# Minibinder mutations against a transcriptional regulator

The target is a transcriptional regulator, possibly a single domain of it.

Target sequence: MKNDVPNRREAAGLSQGELAEEVGVTRQTINAIERERYDPSLELAFELADHFDCRIEDLFEPELDGNGSEP

Starting binder: PLSEVAKRDLKENMEDMIKILKKNTGDKAEEAIGMSPEEQVKFFKKKIEKYKDQISEMDLFIMEFSIEHMIDIINQ

Structure prediction before any mutation:
């Protein structure tokens, strides 16, 4: 899932480990999210958006599969 | 030059990999502490190759993510 976590984290002056501590997850969870290898739980997405004082849709761009219909 | 955030990220990546190696193999891997980021990437890749049958699948995955993040920082 494309996301703005690395940009917002760096703008806030936080390492991955420091952000992880702030939101109660492992550094590896933050790394996997930033590398688009893991989609956060809904709860974690809300916690991250709250941390950055933004909405979830400001932080995450869900990959909505448009492969549903072809002419 | 690397930002202060990037320097802390590199240190955290190194420290996590040292902990993994010590836990899984008993290798303290403290030589990495004095290395440049580029040297650390090479050092840890060699350790993965040396010990991959002794490192749990989960911890190997964590080391690979940490190395990828270090490479991204180095190449900025």
């Amino acid at each position: 899932m494309k996301n703005d976590v690395p940009n917002r984290r760096e703008a806030a002056g936080l390492s991955q480990g420091e952000l992880a501590e702030e939101v109660g997850v492992t550094r590896q969870t933050i790394n996997a999210i930033e590398r688009e290898r893991y989609d956060p739980s809904l709860e974690l997405a809300f916690e991250l958006a709250d941390h950055f004082d933004c909405r979830i849709e400001d932080l995450f761009e869900p990959e909505l599969d448009g492969n549903g219909s072809e002419p | 030059p690397l930002s202060e955030v990037a320097k802390r990220d590199l240190k955290e990546n190194m420290e996590d990999m040292i902990k993994i190696l010590k836990k899984n193999t008993g290798d303290k891997a403290e030589e990495a502490i004095g290395m440049s980021p580029e040297e650390q990437v090479k050092f840890f890749k060699k350790k993965i190759e040396k010990y991959k049958d002794q490192i749990s699948e989960m911890d190997l995955f964590i080391m690979e993510f940490s190395i990828e993040h270090m490479i991204d920082i180095i190449n900025q």

All structures and outcomes here are computed predictions, not experimental measurements.

## Asp9→Phe + Glu12→Ser

In binder helix 1, Asp9 contacts target Arg9, Ser15 and Gln16, while Glu12 contacts target Ser15, Gly17 and Arg27. What does replacing both acids do?

Result: Predicted affinity decreases sharply, and no reliable binding arrangement emerges. Losing their hydrogen bonds and the salt bridge to target Arg9 is a likely cause.

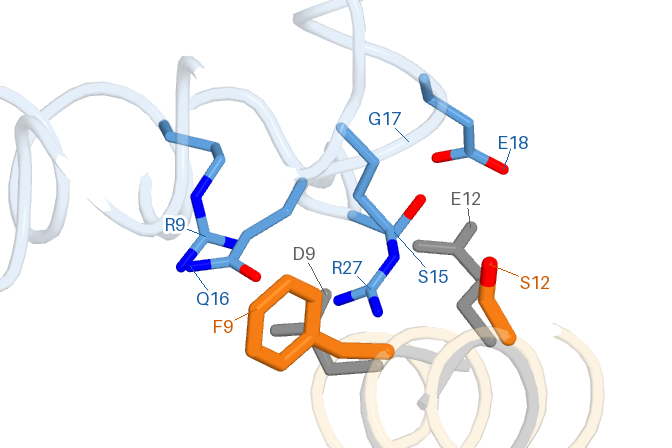
Asp9→Phe + Glu12→Ser overlaid on the parent's pose near target Arg9 and Ser15, with old side chains gray, new ones orange and target residues blue. Each close-up shows one of several predicted models, with close polar atoms joined by dashes; a bond that most other predictions lack is treated as absent in the text.

## Ser66→Thr + His69→Gln

In binder helix 4, Ser66 hydrogen-bonds to target Arg27, and His69 to target Gln16. How do other polar residues fare?

Result: The variant underperforms in silico. Its placement is uncertain, so contacts cannot explain why.

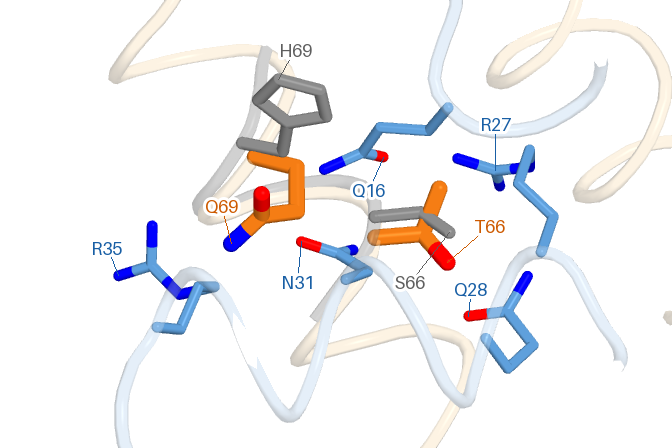
Ser66→Thr + His69→Gln on the parent's pose, near target Gln16 and Arg27.

## Phe65→Asp + His69→Asp

Binder Phe65 rests against target Ala32 and Arg37, a helical turn from binder His69. What if both become aspartate?

Result: This is a poorer predicted binder. Both aspartates pair with target Arg35, and Asp65 also with Arg37, but this apparently cannot offset lost contacts, including those with target Gln16.

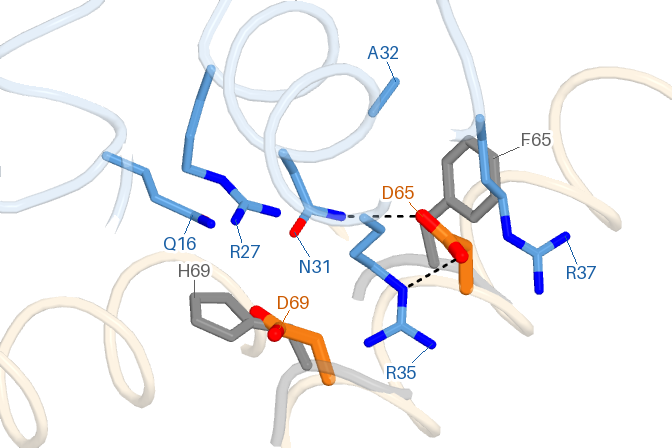
Phe65→Asp + His69→Asp beside target Gln16, Arg35 and Arg37.

## Phe61→Trp

Binder Phe61, in helix 4, only grazes target Arg37. Does a larger ring matter?

Result: Predicted affinity is essentially unchanged, and the parent stays. Tryptophan finds no lasting contact, though binder Glu68 gains a salt bridge to target Arg37.

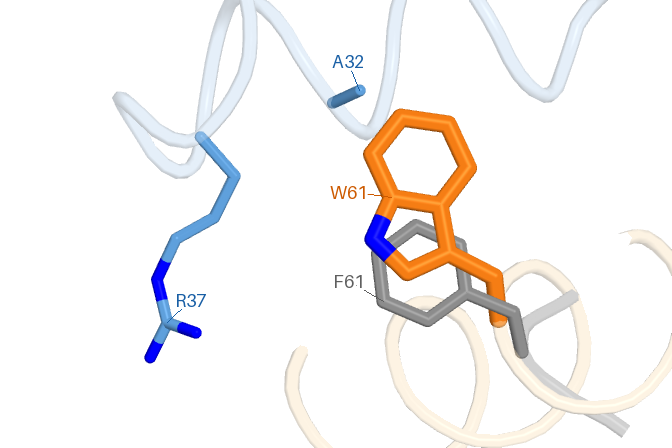
Phe61→Trp with target Ala32 and Arg37.

## Glu12→Arg + Asp16→Glu

Binder Glu12 lies against target Arg27, while binder Asp16 pairs with that arginine and hydrogen-bonds to target Gln28. What follows from reversing one charge and lengthening the other acid?

Result: By the model, binding is far less likely, with no dependable pose. The new arginine may repel target Arg27.

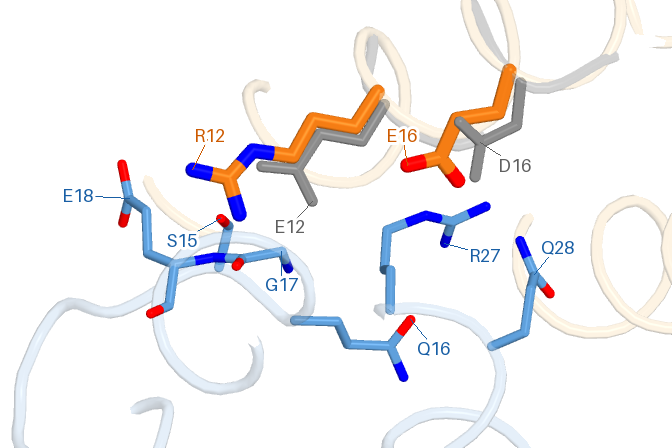
Glu12→Arg + Asp16→Glu on the parent's pose, near target Arg27 and Gln28.

## Glu12→Lys

Binder Glu12 hydrogen-bonds to target Ser15 and the Gly17 backbone. What does lysine alone do?

Result: The variant greatly underperforms in silico and cannot be placed reliably. Lysine's side chain cannot accept hydrogen bonds, which probably matters here.

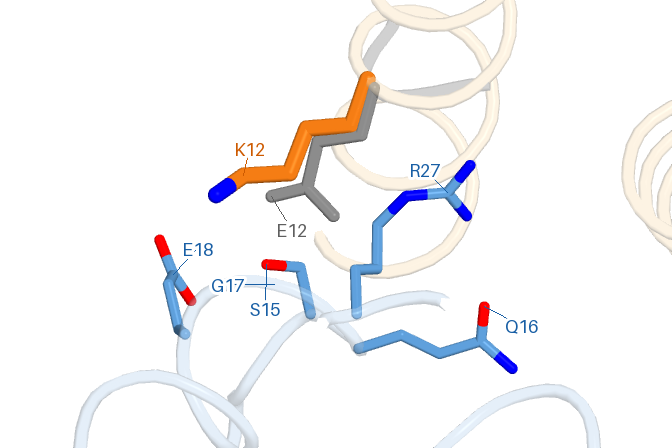
Glu12→Lys on the parent's pose, near target Ser15, Gly17 and Arg27.

## Asp9→Phe + Ile62→Val

Binder Asp9 pairs with target Arg9, and Ile62 in binder helix 4 touches target Gln28. How does this combination fare?

Result: Predicted affinity falls steeply, leaving the pose unresolved. Both variants containing Phe9 fare badly, which casts suspicion on it without isolating it.

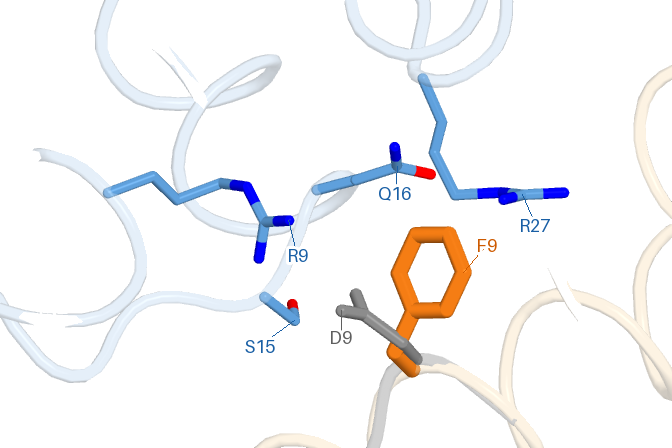
Asp9→Phe on the parent's pose, near target Arg9 and Gln16.

## Phe65→Asp

What if binder Phe65, lying against target Ala32 and Arg37, becomes aspartate by itself?

Result: The variant far outperforms the parent in silico and replaces it. Asp65 forms a salt bridge with target Arg37, touches Arg35 and makes a backbone hydrogen bond to Asn31. An acid seems to suit this basic patch, and the earlier double-aspartate result now points to His69→Asp as harmful.

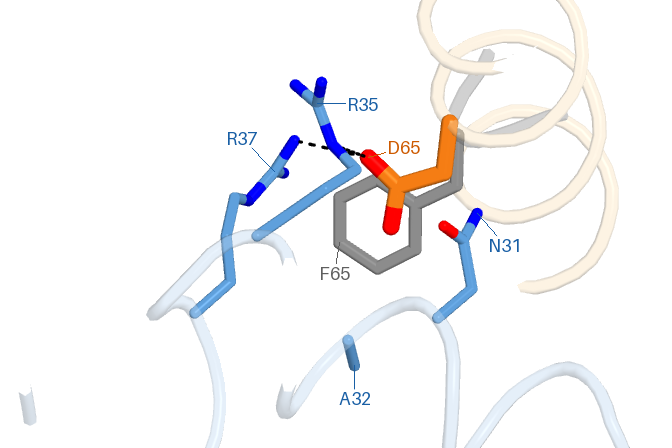
Phe65→Asp among target Asn31, Arg35 and Arg37.

## Ser66→Tyr + Gln76→Tyr

Binder Ser66 hydrogen-bonds to target Arg27, and the binder's terminal Gln76 brushes target Glu10. What do tyrosines change?

Result: The model rates binding less likely. Tyr66 still bonds to target Arg27, while Tyr76 has no stable partner. Hydrogen bonds from binder Asp16 to target Gln28 and binder Asp65 to target Asn31 disappear, perhaps through crowding.

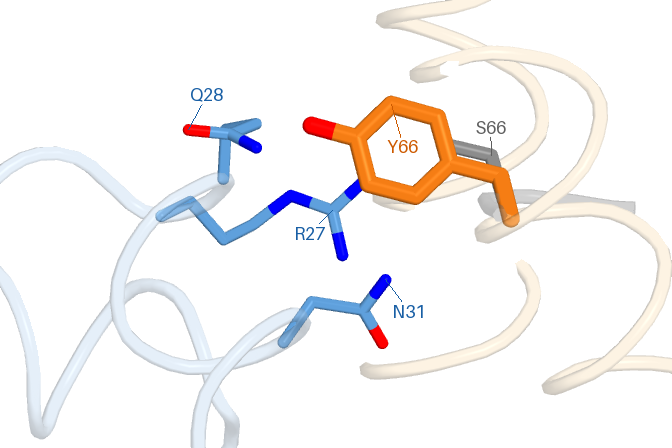
Ser66→Tyr beside target Arg27, Gln28 and Asn31.

## Asp9→Asn + Glu68→Gln

Binder Asp9 pairs with target Arg9, and Glu68 in binder helix 4 leans on target Arg35. What if both become neutral amides?

Result: A much poorer predicted binder emerges. The amides keep most contacts, but the salt bridge to target Arg9 vanishes and binder Val5 leaves target Leu14. Charge at binder position 9 probably matters.

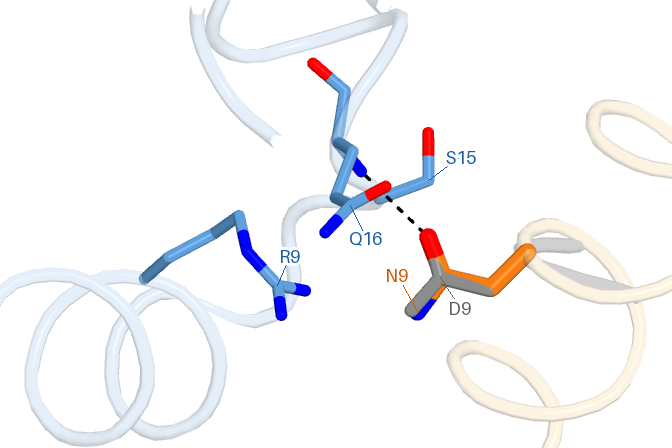
Asp9→Asn with target Arg9, Ser15 and Gln16.

## Val5→Phe + Glu12→Met

In binder helix 1, Val5 sits against target Gly13 and Leu14, and Glu12 bonds to target Ser15 and Gly17. How do large nonpolar replacements fare?

Result: Predicted affinity drops greatly, and no trustworthy pose remains. Methionine's lack of a carboxylate may be responsible, as may phenylalanine's bulk.

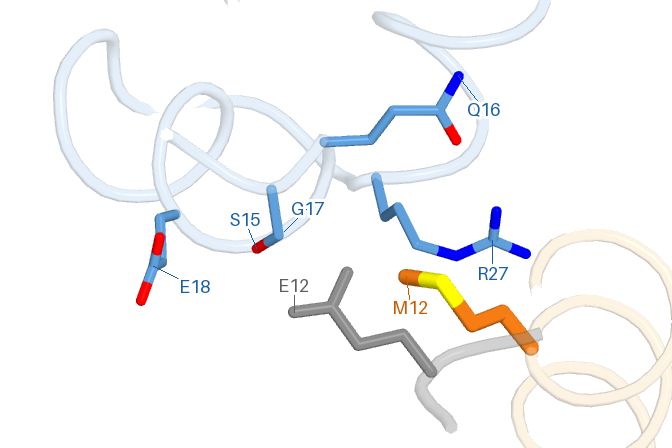
Glu12→Met near target Ser15, Gly17 and Arg27.

## Met14→Arg + Phe61→Glu

Met14 in binder helix 1 has no regular target partner, and binder Phe61 only skims target Arg37. Does charging these positions matter?

Result: Predicted affinity increases, making this the parent. Neither new residue steadily touches the target, so contacts leave the gain unexplained.

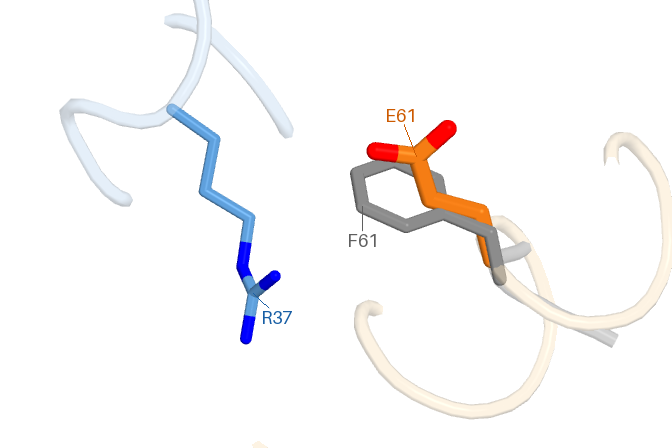
Phe61→Glu with target Arg37.

## Asp9→Pro

Binder Asp9 pairs with target Arg9 and bonds to the Gln16 backbone, but also sits near the like-charged target Glu10. What does proline do?

Result: The variant is far less likely to bind, by the model, and its position is unclear. Proline removes the carboxylate and may distort helix 1.

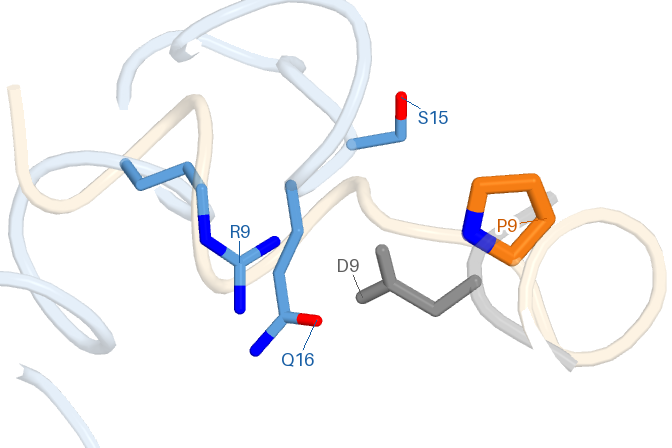
Asp9→Pro on the parent's pose, near target Arg9 and Gln16.

## Glu12→His + Asn13→Trp

Binder Glu12 touches target Arg27, and its neighbour Asn13 hydrogen-bonds to that arginine. What happens with rings at both positions?

Result: In silico, the variant underperforms badly, without a credible pose. Losing the glutamate's hydrogen bonds is again a plausible cause, though tryptophan may contribute.

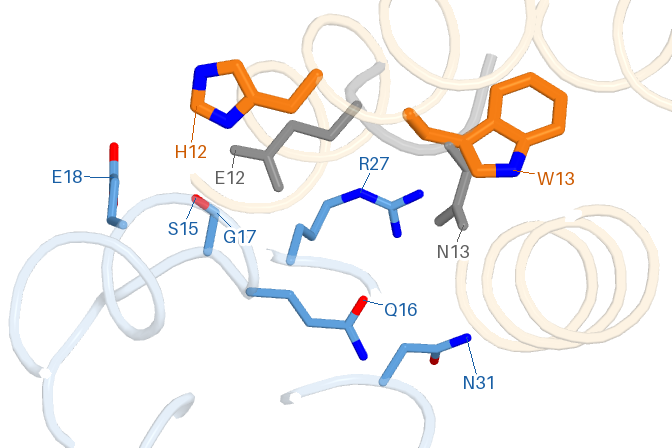
Glu12→His + Asn13→Trp near target Ser15, Gly17 and Arg27.

## Arg8→Lys + His69→Glu

Arg8 in binder helix 1 pairs with target Glu18 and bonds to the Gly13 backbone, while binder His69 contacts target Gln16 and Asn31. How do lysine and glutamate compare?

Result: Predicted affinity decreases. Lys8 pairs with target Glu18 and Glu69 with target Arg35, but the hydrogen bonds to Gly13 and Gln16 are gone. Repulsion between Glu69 and target Glu34 may add to the cost.

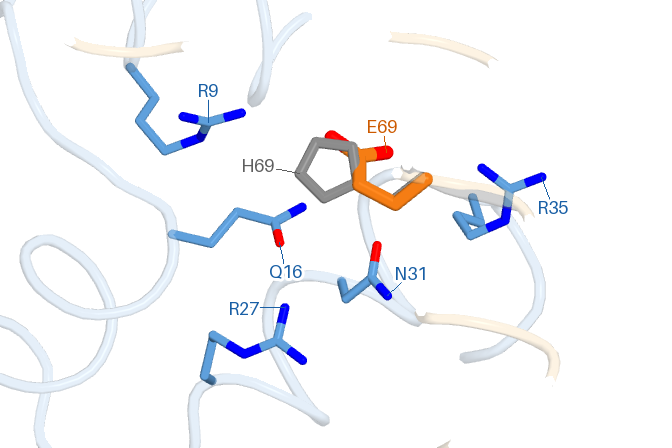
His69→Glu beside target Gln16 and Arg35.

## Glu12→Tyr + Asp65→Thr

Binder Glu12 bonds to target Ser15 and Gly17, and binder Asp65 pairs with target Arg37. What if hydroxyl-bearing residues replace them?

Result: This is a far poorer predicted binder. Both newcomers touch the target without the former polar bonds, a loss that apparently outweighs a new salt bridge from binder Glu61 to target Arg37.

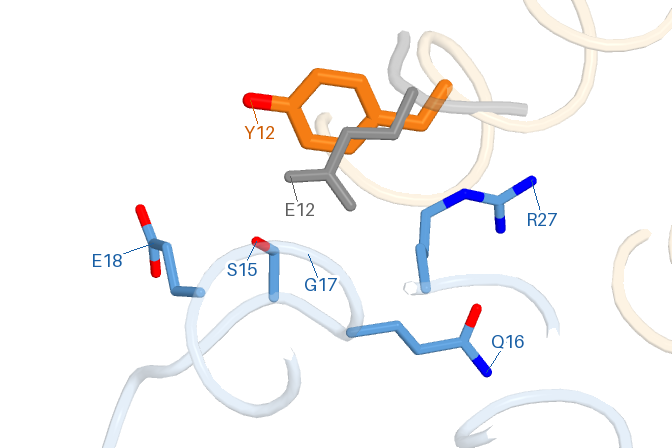
Glu12→Tyr with target Ser15, Gly17 and Arg27.

## Glu61→Ile + Ser66→Asn

Binder Glu61 lacks a consistent target contact, while binder Ser66 bonds to target Arg27. What do isoleucine and asparagine change?

Result: The variant outperforms the parent in silico and is carried forward. Ile61 rests on target Arg37, and Asn66 hydrogen-bonds to target Arg27 and Asn31. Together these seem to outweigh lost links from binder Asn13 to target Arg27 and binder Glu68 to target Arg35.

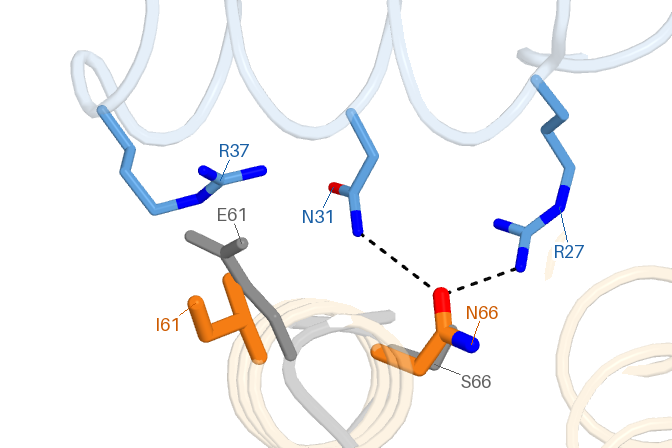
Glu61→Ile + Ser66→Asn among target Arg27, Asn31 and Arg37.

## Asn13→Gly + His69→Tyr

Binder Asn13 now hardly reaches target Arg27, while binder His69 still bonds to target Gln16. What if one shrinks and the other grows?

Result: Predicted affinity decreases greatly. Tyr69 hydrogen-bonds to target Arg9 instead of Gln16, and binder Asn66 loses its bond to target Asn31. These shifts may be costly, and glycine may loosen helix 1.

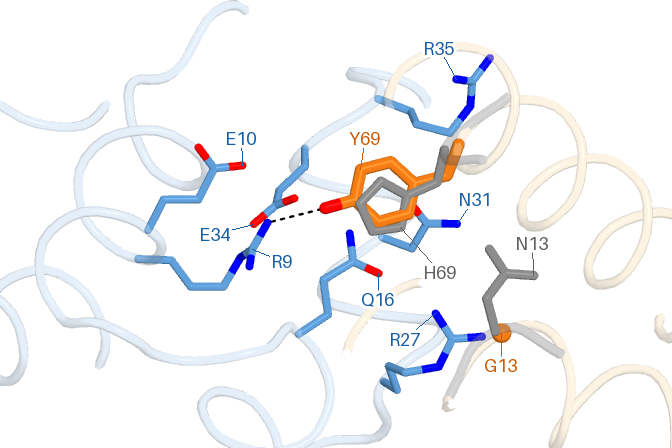
Asn13→Gly + His69→Tyr near target Arg9, Gln16 and Asn31.

## The final design and what the target wants

The best design carries Met14→Arg + Phe61→Ile + Phe65→Asp + Ser66→Asn. It far outperforms the starting binder in silico, with a confidently modelled interface.

Final sequence: PLSEVAKRDLKENREDMIKILKKNTGDKAEEAIGMSPEEQVKFFKKKIEKYKDQISEMDLIIMEDNIEHMIDIINQ

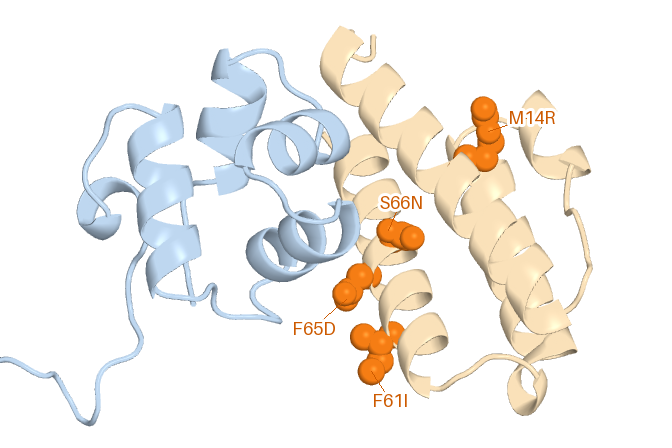
The final complex, with the target pale blue, the binder pale orange and side chains that differ from the start as orange spheres.

On binder helix 1, the predictions favor acids at positions 9 and 12, facing target Arg9 and the Ser15 to Gly17 stretch. Around them, binder Val5 covers target Gly13 and Leu14, while binder Arg8 and Asp16 pair with target Glu18 and Arg27, respectively.

On binder helix 4, they favor aspartate at 65 beside target Arg37, the only gain traced to a single mutation, and histidine at 69 against target Gln16. Nonpolar Ile61 and hydrogen-bonding Asn66 are favored as a pair. Binder Ile62 on target Gln28 and binder Asp72 on target Arg35 complete the interface.

The predictions argue against replacing binder Asp9, Glu12 or His69, since every variant doing so underperforms, though most carry a second mutation. They favor adding an acid near the target's arginines where it preserves existing hydrogen bonds, and show no gain from any variant that introduces a bulky aromatic residue.